# Shaping a nanobody against a bacterial PIN domain protein

Our starting design was a nanobody of 120 residues, and its target was a PIN domain-containing protein from bacteria. At the outset, the nanobody had no position on the target that could be modelled with confidence.

The target: MSRLRVVLDTNVIVSGIAYPGSIPGKILALWKHGSVEVVLSRYILGETARGLPRLSRIALTAAEIQDLVDGLMFLAAIVEPEGAVDPALRDTADQPILGTLQASRADYLITGDKDLLARSESYPILTPSEFWARHG

The starting nanobody: QVQLVESGGGLVQPGGSLRLSCAASGFTLSHSAMSWVRQAPGEGFEWVSSINSNGKIIDGDSAKGRFTTSRDDAKNTLYLQMSNLQPEDTGVYYCATMAIRYLSLEYDSWGQGTQVTVSS

Computed backbone of the complex, before any changes:
């Protein structure tokens, strides 16, 4: 049985880094141990790079942020978003995340974003808690 | 358990070649990002090259143009082909798995290393 492939939304990555004991942090630990394959896109990495400086819990220099993003890019499978625009998504910034899921052929997209989760009848989209309950 | 065993080191003259191997057990090597790292006598660790799970290779400055990293998935083995070796390449060569730990990309599991000595 092959490993699960998952796309991680930006906030799952950021939260997992900031709070290693959280469910997002535990999902990142599955990645560290090779238990899941993680797929990202340059779009998600770019959002991660912009989100990391905003963490009040952790002071990061620009060099540290760049090193961490470079590491994520090296560790993850990288795909470019594809697929048709989904008009049911209210936030156009979510289109590239959904496009990453479509391009990756991943088993799930893991996100807490309510706009993406509203599409879960059409796409395999789970919250971190739902994913952990099934596969954790 | 995860184990990494390096081999293939030895004594070689300047300009010579060696092929290092890193045999992995307890995990599927192609599912992990892997690095070659070396340590010269009395010095800290120097990154040599890395390969990710998709087969993308990034070389450190000391490796560019001279060393080639490769992987044999059927044998669960990582290789470092070294050519045009010079005395400054002398040291213990390790393979290691890589992971993100908190705020940094770190080496997670290490082998015991294999000695490379370049001397006339």
């Amino acid at each position: 049985m092959s490993r699960l492939r998952v796309v991680l939304d930006t906030n799952v990555i950021v939260s997992g880094i900031a709070y290693p004991g959280s469910i997002p942090g535990k999902i990142l630990a599955l990645w560290k141990h090779g238990s899941v394959e993680v797929v990202l896109s340059r779009y998600i990495l770019g959002e991660t790079a912009r989100g990391l400086p905003r963490l009040s819990r952790i002071a990061l220099t620009a060099a540290e942020i760049q090193d961490l993003v470079d590491g994520l890019m090296f560790l993850a499978a990288i795909v470019e978003p594809e697929g048709a625009v989904d008009p049911a998504l209210r936030d156009t910034a979510d289109q590239p995340i959904l496009g990453t899921l479509q391009a990756s052929r991943a088993d799930y997209l893991i996100t807490g974003d309510k706009d993406l989760l509203a599409r879960s009848e059409s796409y395999p989209i789970l919250t971190p808690s739902e994913f952990w309950a099934r596969h954790g | 358990q995860v184990q990494l065993v390096e081999s293939g080191g030895g004594l070689v003259q300047p300009g010579g070649s060696l092929r290092l191997s890193c045999a992995a057990s307890g995990f599927t090597l192609s599912h992990s990002a892997m690095s070659w790292v070396r340590q010269a006598p009395g010095e800290g660790f120097e990154w040599v090259s890395s390969i990710n799970s998709n087969g993308k290779i990034i070389d450190g400055d000391s490796a560019k143009g001279r060393f080639t990293t490769s992987r044999d998935d059927a044998k669960n083995t990582l290789y470092l082909q070294m050519s045009n070796l010079q005395p400054e390449d002398t040291g213990v060569y390790y393979c290691a798995t890589m992971a993100i730990r908190y705020l940094s990309l770190e080496y997670d599991s290490w082998g015991q290393g294999t000695q490379v000595t370049v001397s006339s």

All the structures and changes in binding that follow were computed, and none was measured. Residues were numbered sequentially along each chain, without an antibody numbering scheme. A script chose the swaps, and each design was built on and compared with the best so far, which we will call the reference.

## 1. L103G

The first swap, L103G in the nanobody's CDR3, left predicted binding about the same. Going from leucine to glycine removed a greasy side chain and gave the backbone more freedom, but neither version settled reliably on the target, so there were no trustworthy contacts to compare. The starting design remained the reference.

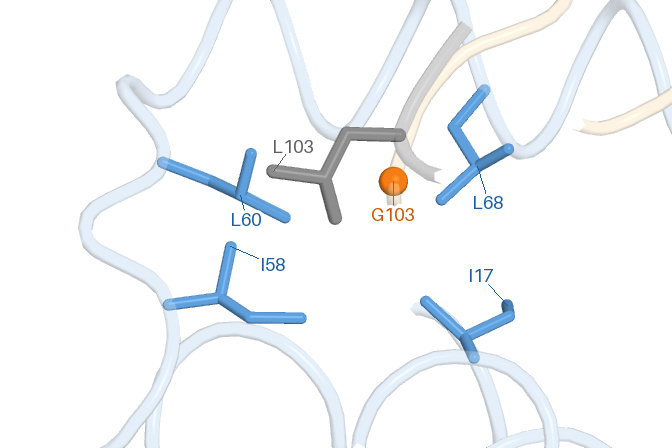
The L103G swap near target Ile17, Ile58, Leu60 and Leu68, with the old side chain in gray, the new one in orange and the target's residues in blue. Each close-up shows one of several predicted models, with close polar atoms joined by dashes; the description keeps to bonds found in a majority of the models.

## 2. S32F

With S32F, in CDR1, predicted affinity rose. The serine version had lacked a dependable placement, whereas this design had one, with the nanobody's Phe32 lying against target His33 and Gly34, where a helix gives way to a loop. Glycine has no side chain, so it leaves backbone exposed for a flat ring to rest on, and that probably helped the nanobody settle. This design became the reference.

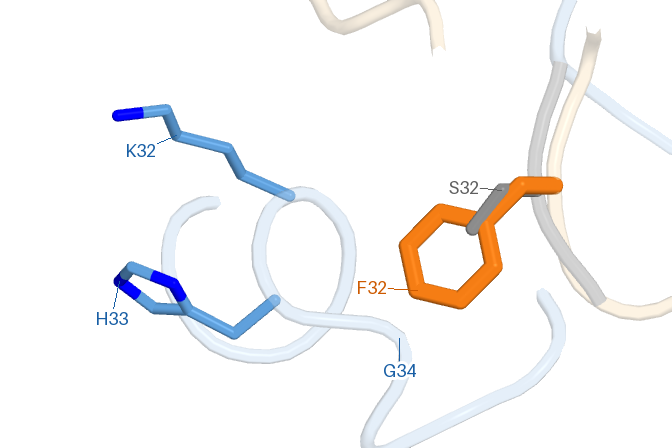
The S32F swap with target Lys32, His33 and Gly34.

## 3. I100V

Next came I100V in CDR3, and the design ranked worse. The nanobody's Ile100 had rested on Leu68, Gly71 and Leu75, along one face of a target helix. Valine, shorter by one carbon, kept both leucines and exchanged Gly71 for Leu72. It may have filled this hydrophobic surface less completely, although the contacts alone did not show that. Ile100 stayed.

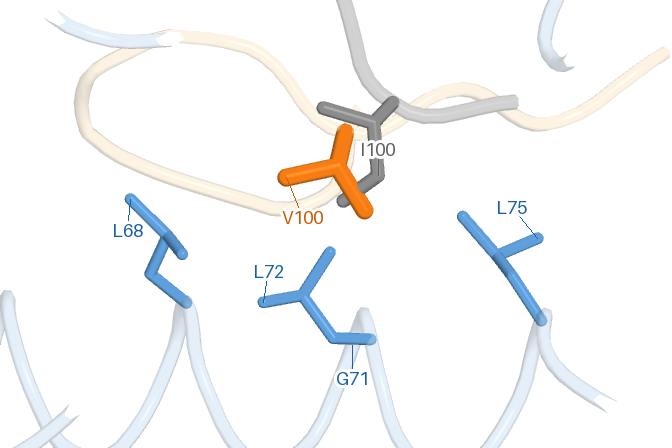
The I100V swap with target Leu68, Gly71, Leu72 and Leu75.

## 4. H31Y

The CDR1 swap H31Y was predicted to stabilize the complex by a large margin. The nanobody's His31 had both packed against and hydrogen-bonded to Arg3, in a loop near the target's N terminus. Tyrosine kept the packing and gave up the hydrogen bond.

Why would that be an improvement? Arginine offers a long aliphatic stem and a flat, positively charged tip, both good partners for an aromatic face. The larger tyrosine ring plausibly made better use of them, though the contacts did not account for the size of the gain. Tyr31 joined Phe32 in the reference.

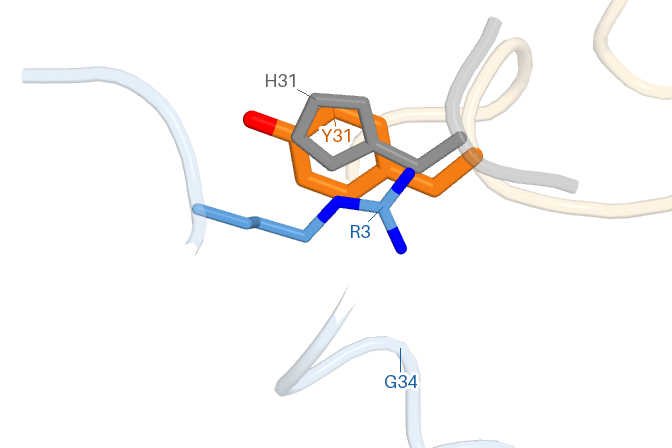
The H31Y swap with target Arg3 and Gly34.

## 5. A99F

The design carrying A99F, in CDR3, outperformed the reference in silico. Alanine had reached only target Lys32. Phenylalanine touched Trp31, Lys32 and Leu75 of the target, linking two of its helices, and the ring probably filled nonpolar space that a methyl group had left open.

The rest of the loop adjusted too. The nanobody's Ile100 picked up target Gly71, its Leu105 met target Phe74, and its Asp108 formed a salt bridge with target Lys32. Its Arg101 was no longer close to that lysine, which eased a meeting of positive charges, while its Leu103 lost touch with target Ile58. The benefit may therefore have been spread across CDR3. Phe99 was carried forward.

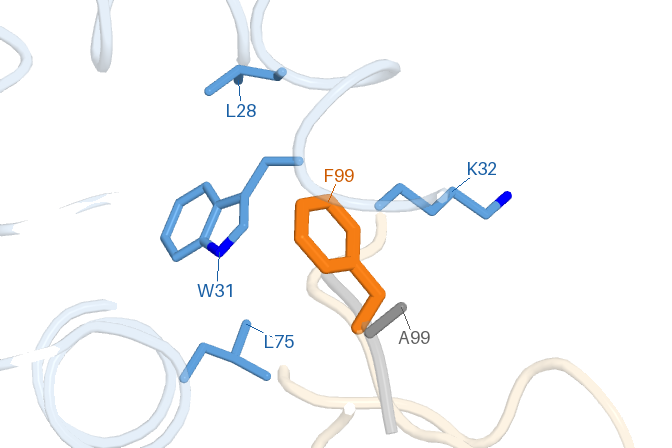
The A99F swap with target Leu28, Trp31, Lys32 and Leu75.

## 6. Y102F

Removing a hydroxyl from CDR3 with Y102F made no appreciable difference to the ranking. The nanobody's Tyr102 had only grazed target Ile17 and Ile58, and phenylalanine sat more firmly against that Ile58. A fully nonpolar ring suits an isoleucine, but this contact apparently added little, so the reference kept Tyr102.

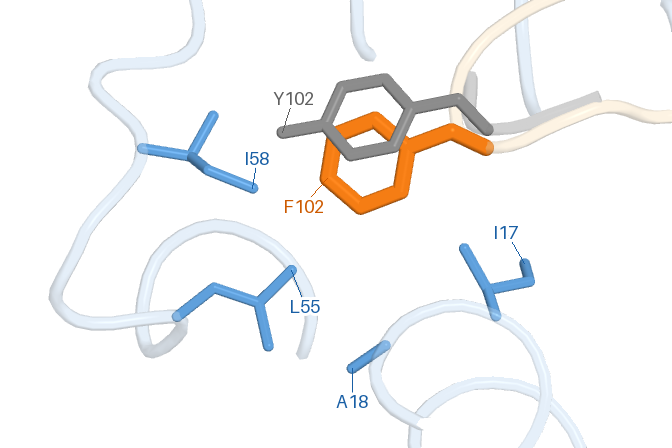
The Y102F swap with target Ile17, Ala18, Leu55 and Ile58.

## 7. I100V

The I100V swap returned, now alongside Tyr31 and Phe99, and predicted binding was weaker. Isoleucine had touched target Leu68, Gly71 and Leu75. This time valine retained all of them and added Leu72, so lost partners could not explain the result. Touching more residues need not mean fitting them better, and the two attempts together suggested that isoleucine's extra bulk suited this helix. The reference was unchanged.

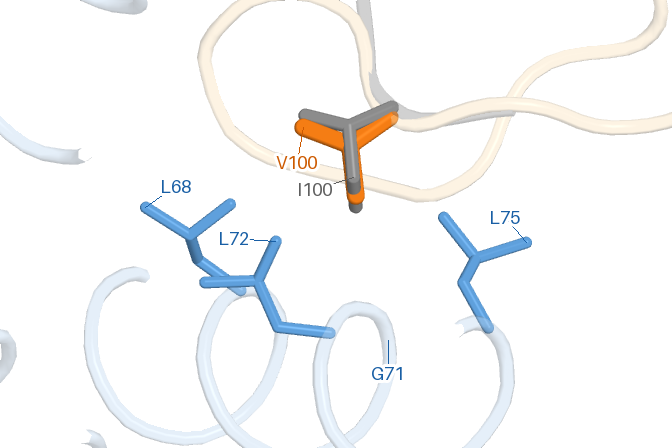
The I100V swap, in the presence of Phe99, with target Leu68, Gly71, Leu72 and Leu75.

## 8. D108N

After D108N, late in CDR3, predicted affinity held roughly level. The nanobody's aspartate had formed a salt bridge with target Lys32, and the neutral, similarly shaped asparagine formed a hydrogen bond to the same lysine. A polar partner seemed to be enough, perhaps because water competes for charged groups and limits what a salt bridge is worth. Asp108 remained in the reference.

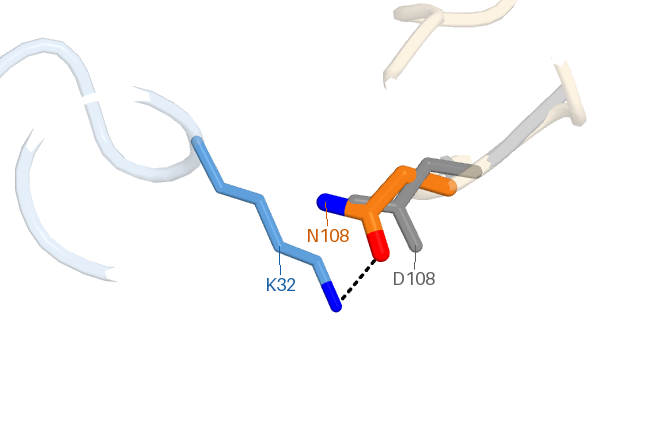
The D108N swap with target Lys32.

## 9. F99Y

Adding a hydroxyl to the CDR3 ring with F99Y was predicted to destabilize the complex severely. Phenylalanine had reached target Trp31, Lys32 and Leu75, whereas tyrosine kept only Lys32. Elsewhere, the nanobody's Leu105 came away from target Phe74, and its Asp108 lost the salt bridge to target Lys32.

The likely reason was that this nonpolar site had neither room nor a partner for a hydroxyl, so the ring shifted and disturbed the loop. The same chemical difference had hardly mattered at nanobody position 102. Phe99 was retained.

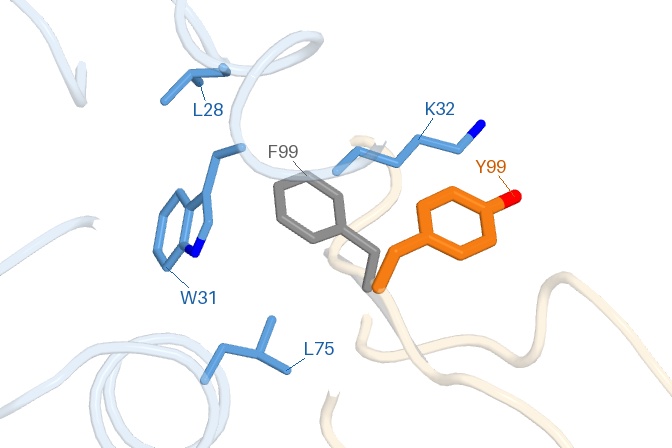
The F99Y swap with target Leu28, Trp31, Lys32 and Leu75.

## 10. Y31R, N54E, F99R and L105P

This design combined Y31R in CDR1, N54E in CDR2, and F99R and L105P in CDR3, and it ranked far worse. It could no longer be placed reliably on the target. In the reference, Tyr31 had lain against target Arg3 and Gly34, and Asn54 had brushed target Glu37, Ala76 and Ala77. Phe99 had occupied its site at target Trp31, Lys32 and Leu75, while Leu105 had covered target Gly71, Phe74 and Leu75.

Each swap had a possible cost. The arginines replaced rings that had faced positively charged residues, the glutamate replaced a residue near an acid, and proline constrained the loop while removing a leucine. We could not assign the loss to any one of them, and none was kept.

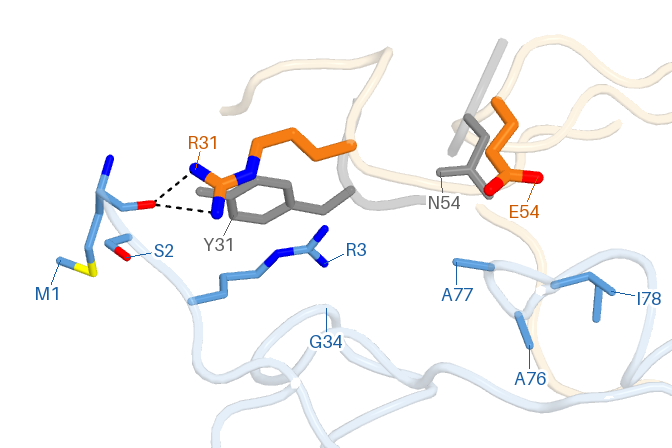
The Y31R and N54E swaps with nearby target residues, including Arg3, Gly34, Ala76 and Ala77.

## 11. S53P, N54Q, M98I and D108E

This design combined S53P and N54Q in CDR2 with M98I and D108E in CDR3, and predicted binding was stronger. The nanobody's Ser53 had skimmed target Leu75, and proline lightly touched both Phe74 and Leu75. Asn54 had made only glancing contacts with target Glu37, Ala76 and Ala77, whereas the longer glutamine packed against Ala77, in a strand.

In CDR3, Met98 had only just reached target Phe74 and Leu75, while the branched isoleucine sat against Phe74. Glu108 preserved the aspartate's salt bridge to target Lys32 and also packed against that lysine. The nanobody's Leu105, meanwhile, lost target Phe74. Several loose contacts had become closer ones, which may explain the gain, but no swap could take the credit alone. All four entered the reference.

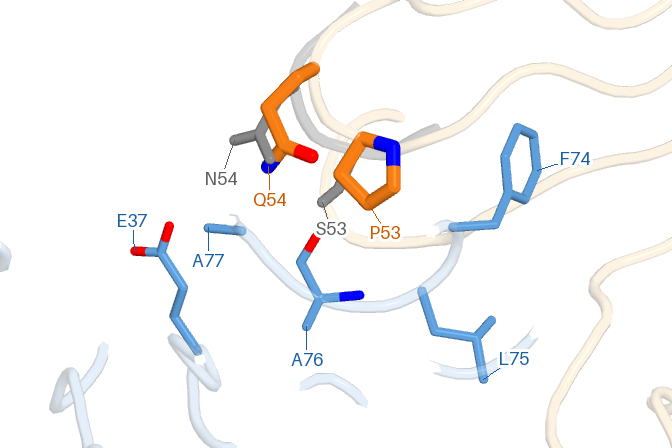
The N54Q and S53P swaps with target Glu37, Phe74, Leu75, Ala76 and Ala77.

## 12. Y31S

Back in CDR1, Y31S underperformed in silico. The nanobody's tyrosine had packed against target Arg3, and the small serine scarcely reached it. Serine still offered a hydroxyl, so this result, together with the earlier histidine, suggested that the position benefited mainly from a broad aromatic surface. Tyr31 stayed.

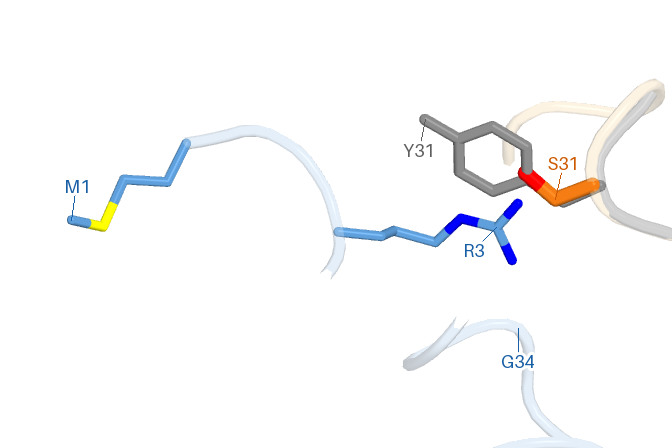
The Y31S swap with target Met1, Arg3 and Gly34.

## 13. N52I, I58V, F99V and L103W

With N52I and I58V in CDR2 and F99V and L103W in CDR3, predicted affinity fell steeply, and the model lost any dependable placement. The nanobody's Asn52 had packed on target Phe74 and hydrogen-bonded to its backbone, and the nanobody's own Ile58 had touched the same residue. Phe99 had contacted target Trp31, Lys32 and Leu75, and Leu103 had rested on target Leu60.

Isoleucine could not supply asparagine's hydrogen bond, both valines were smaller than what they replaced, and tryptophan demanded more room than leucine. Any of these might have contributed, and this design could not separate them. The reference stood.

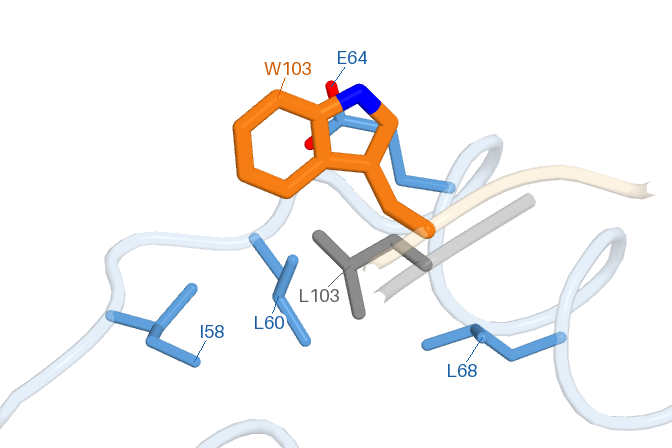
The L103W swap with target Ile58, Leu60, Glu64 and Leu68.

## 14. N52I

On its own, N52I made predicted binding much weaker. Asparagine had given CDR2 both packing against target Phe74 and a hydrogen bond to its backbone, and with isoleucine the nanobody again had no well-defined position.

A greasy side chain might seem a natural neighbour for phenylalanine, but an exposed backbone group needs a polar partner. The asparagine probably helped hold CDR2 in register. This swap was sufficient to cause a loss like the previous design's, although that did not clear the other swaps made there. Asn52 was kept.

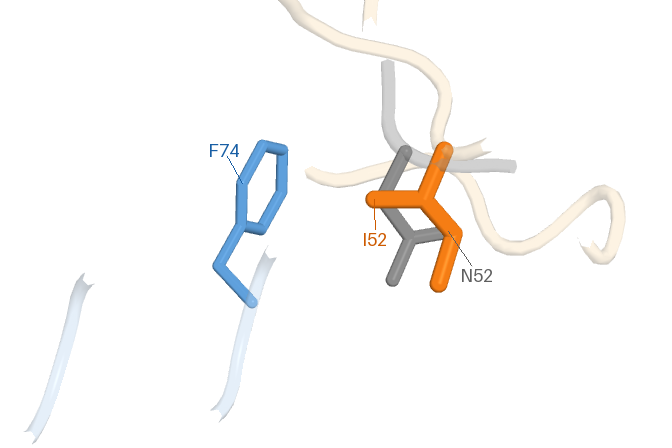
The N52I swap with target Phe74.

## 15. I51V

The neighbouring CDR2 swap, I51V, left the ranking essentially where it was. Isoleucine and valine both made only slight contact with target Phe74. Trimming a carbon had been costly at nanobody position 100, but here the side chain apparently contributed too little to the interface for it to matter. The reference kept Ile51.

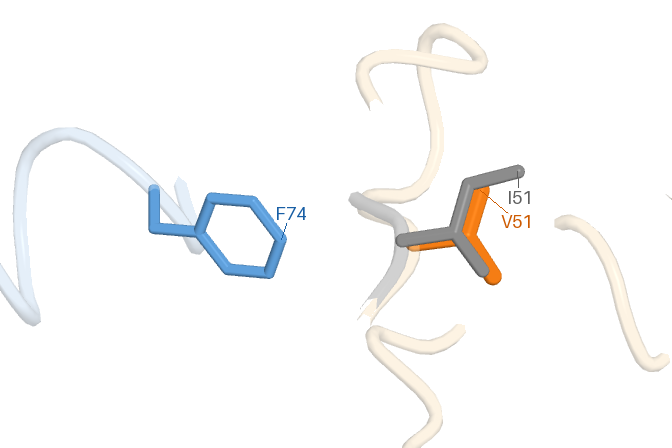
The I51V swap with target Phe74.

## 16. F99Y

When F99Y was made in the updated CDR3, the design ranked far worse. As before, phenylalanine's contacts with target Trp31 and Leu75 disappeared, leaving tyrosine with only Lys32. The nanobody's Ile98 also lost target Phe74, and its Glu108 lost both its packing and its salt bridge with target Lys32. Seeing this in two backgrounds strengthened the inference that the site could not accommodate the hydroxyl. Phe99 stayed.

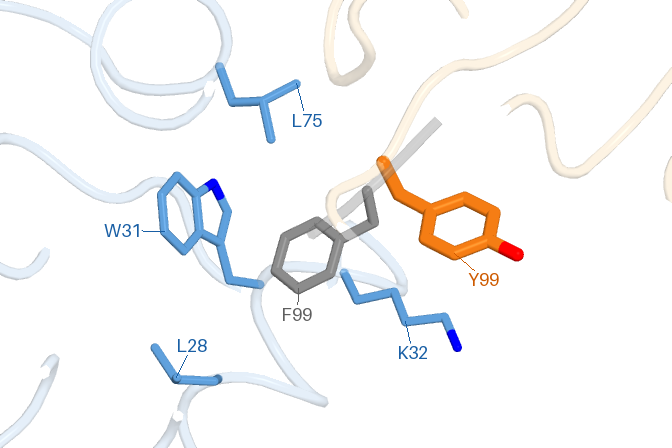
The F99Y swap, in the presence of Ile98 and Glu108, with target Leu28, Trp31, Lys32 and Leu75.

## What this target wants from a binder

The best overall was design 11, which carried H31Y, S32F, S53P, N54Q, M98I, A99F and D108E. It ranked far better than the start, and its interface was predicted with confidence.

The final nanobody: QVQLVESGGGLVQPGGSLRLSCAASGFTLSYFAMSWVRQAPGEGFEWVSSINPQGKIIDGDSAKGRFTTSRDDAKNTLYLQMSNLQPEDTGVYYCATIFIRYLSLEYESWGQGTQVTVSS

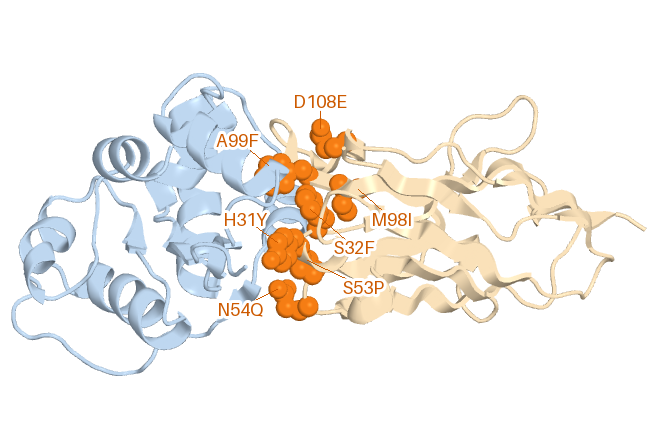
The whole final complex, with the target in pale blue, the nanobody in pale orange and the side chains that differ from the start as orange spheres.

The predictions favored close hydrophobic coverage of the target helix running through Leu68, Gly71, Phe74 and Leu75. Target Phe74 was a hub, contacted by the nanobody's Ala33, Ser50, Asn52, Ile58 and Ile98. The nanobody's Ile100 and Leu105 covered more of that helix, and its Leu103 reached target Leu60.

On the nanobody, they favored aromatic rings in CDR1, with Tyr31 against target Arg3 and Phe32 against target His33 and Gly34. They favored phenylalanine at 99, between target Trp31, Lys32 and Leu75, isoleucine at 100, and asparagine at 52 for its hydrogen bond to the target backbone. Pro53, Gln54, Ile98 and Glu108 were supported only as a group. Nanobody positions 51, 102 and 108 tolerated conservative swaps, including loss of the charge at 108. The nanobody's Arg101 ended up near target Lys32, a pairing of like charges that no swap addressed directly.

Above all, the predictions argued against adding a hydroxyl to the nanobody's ring at 99 or replacing its polar Asn52 with a greasy side chain. They also disfavored shrinking the side chains at its positions 31 and 100.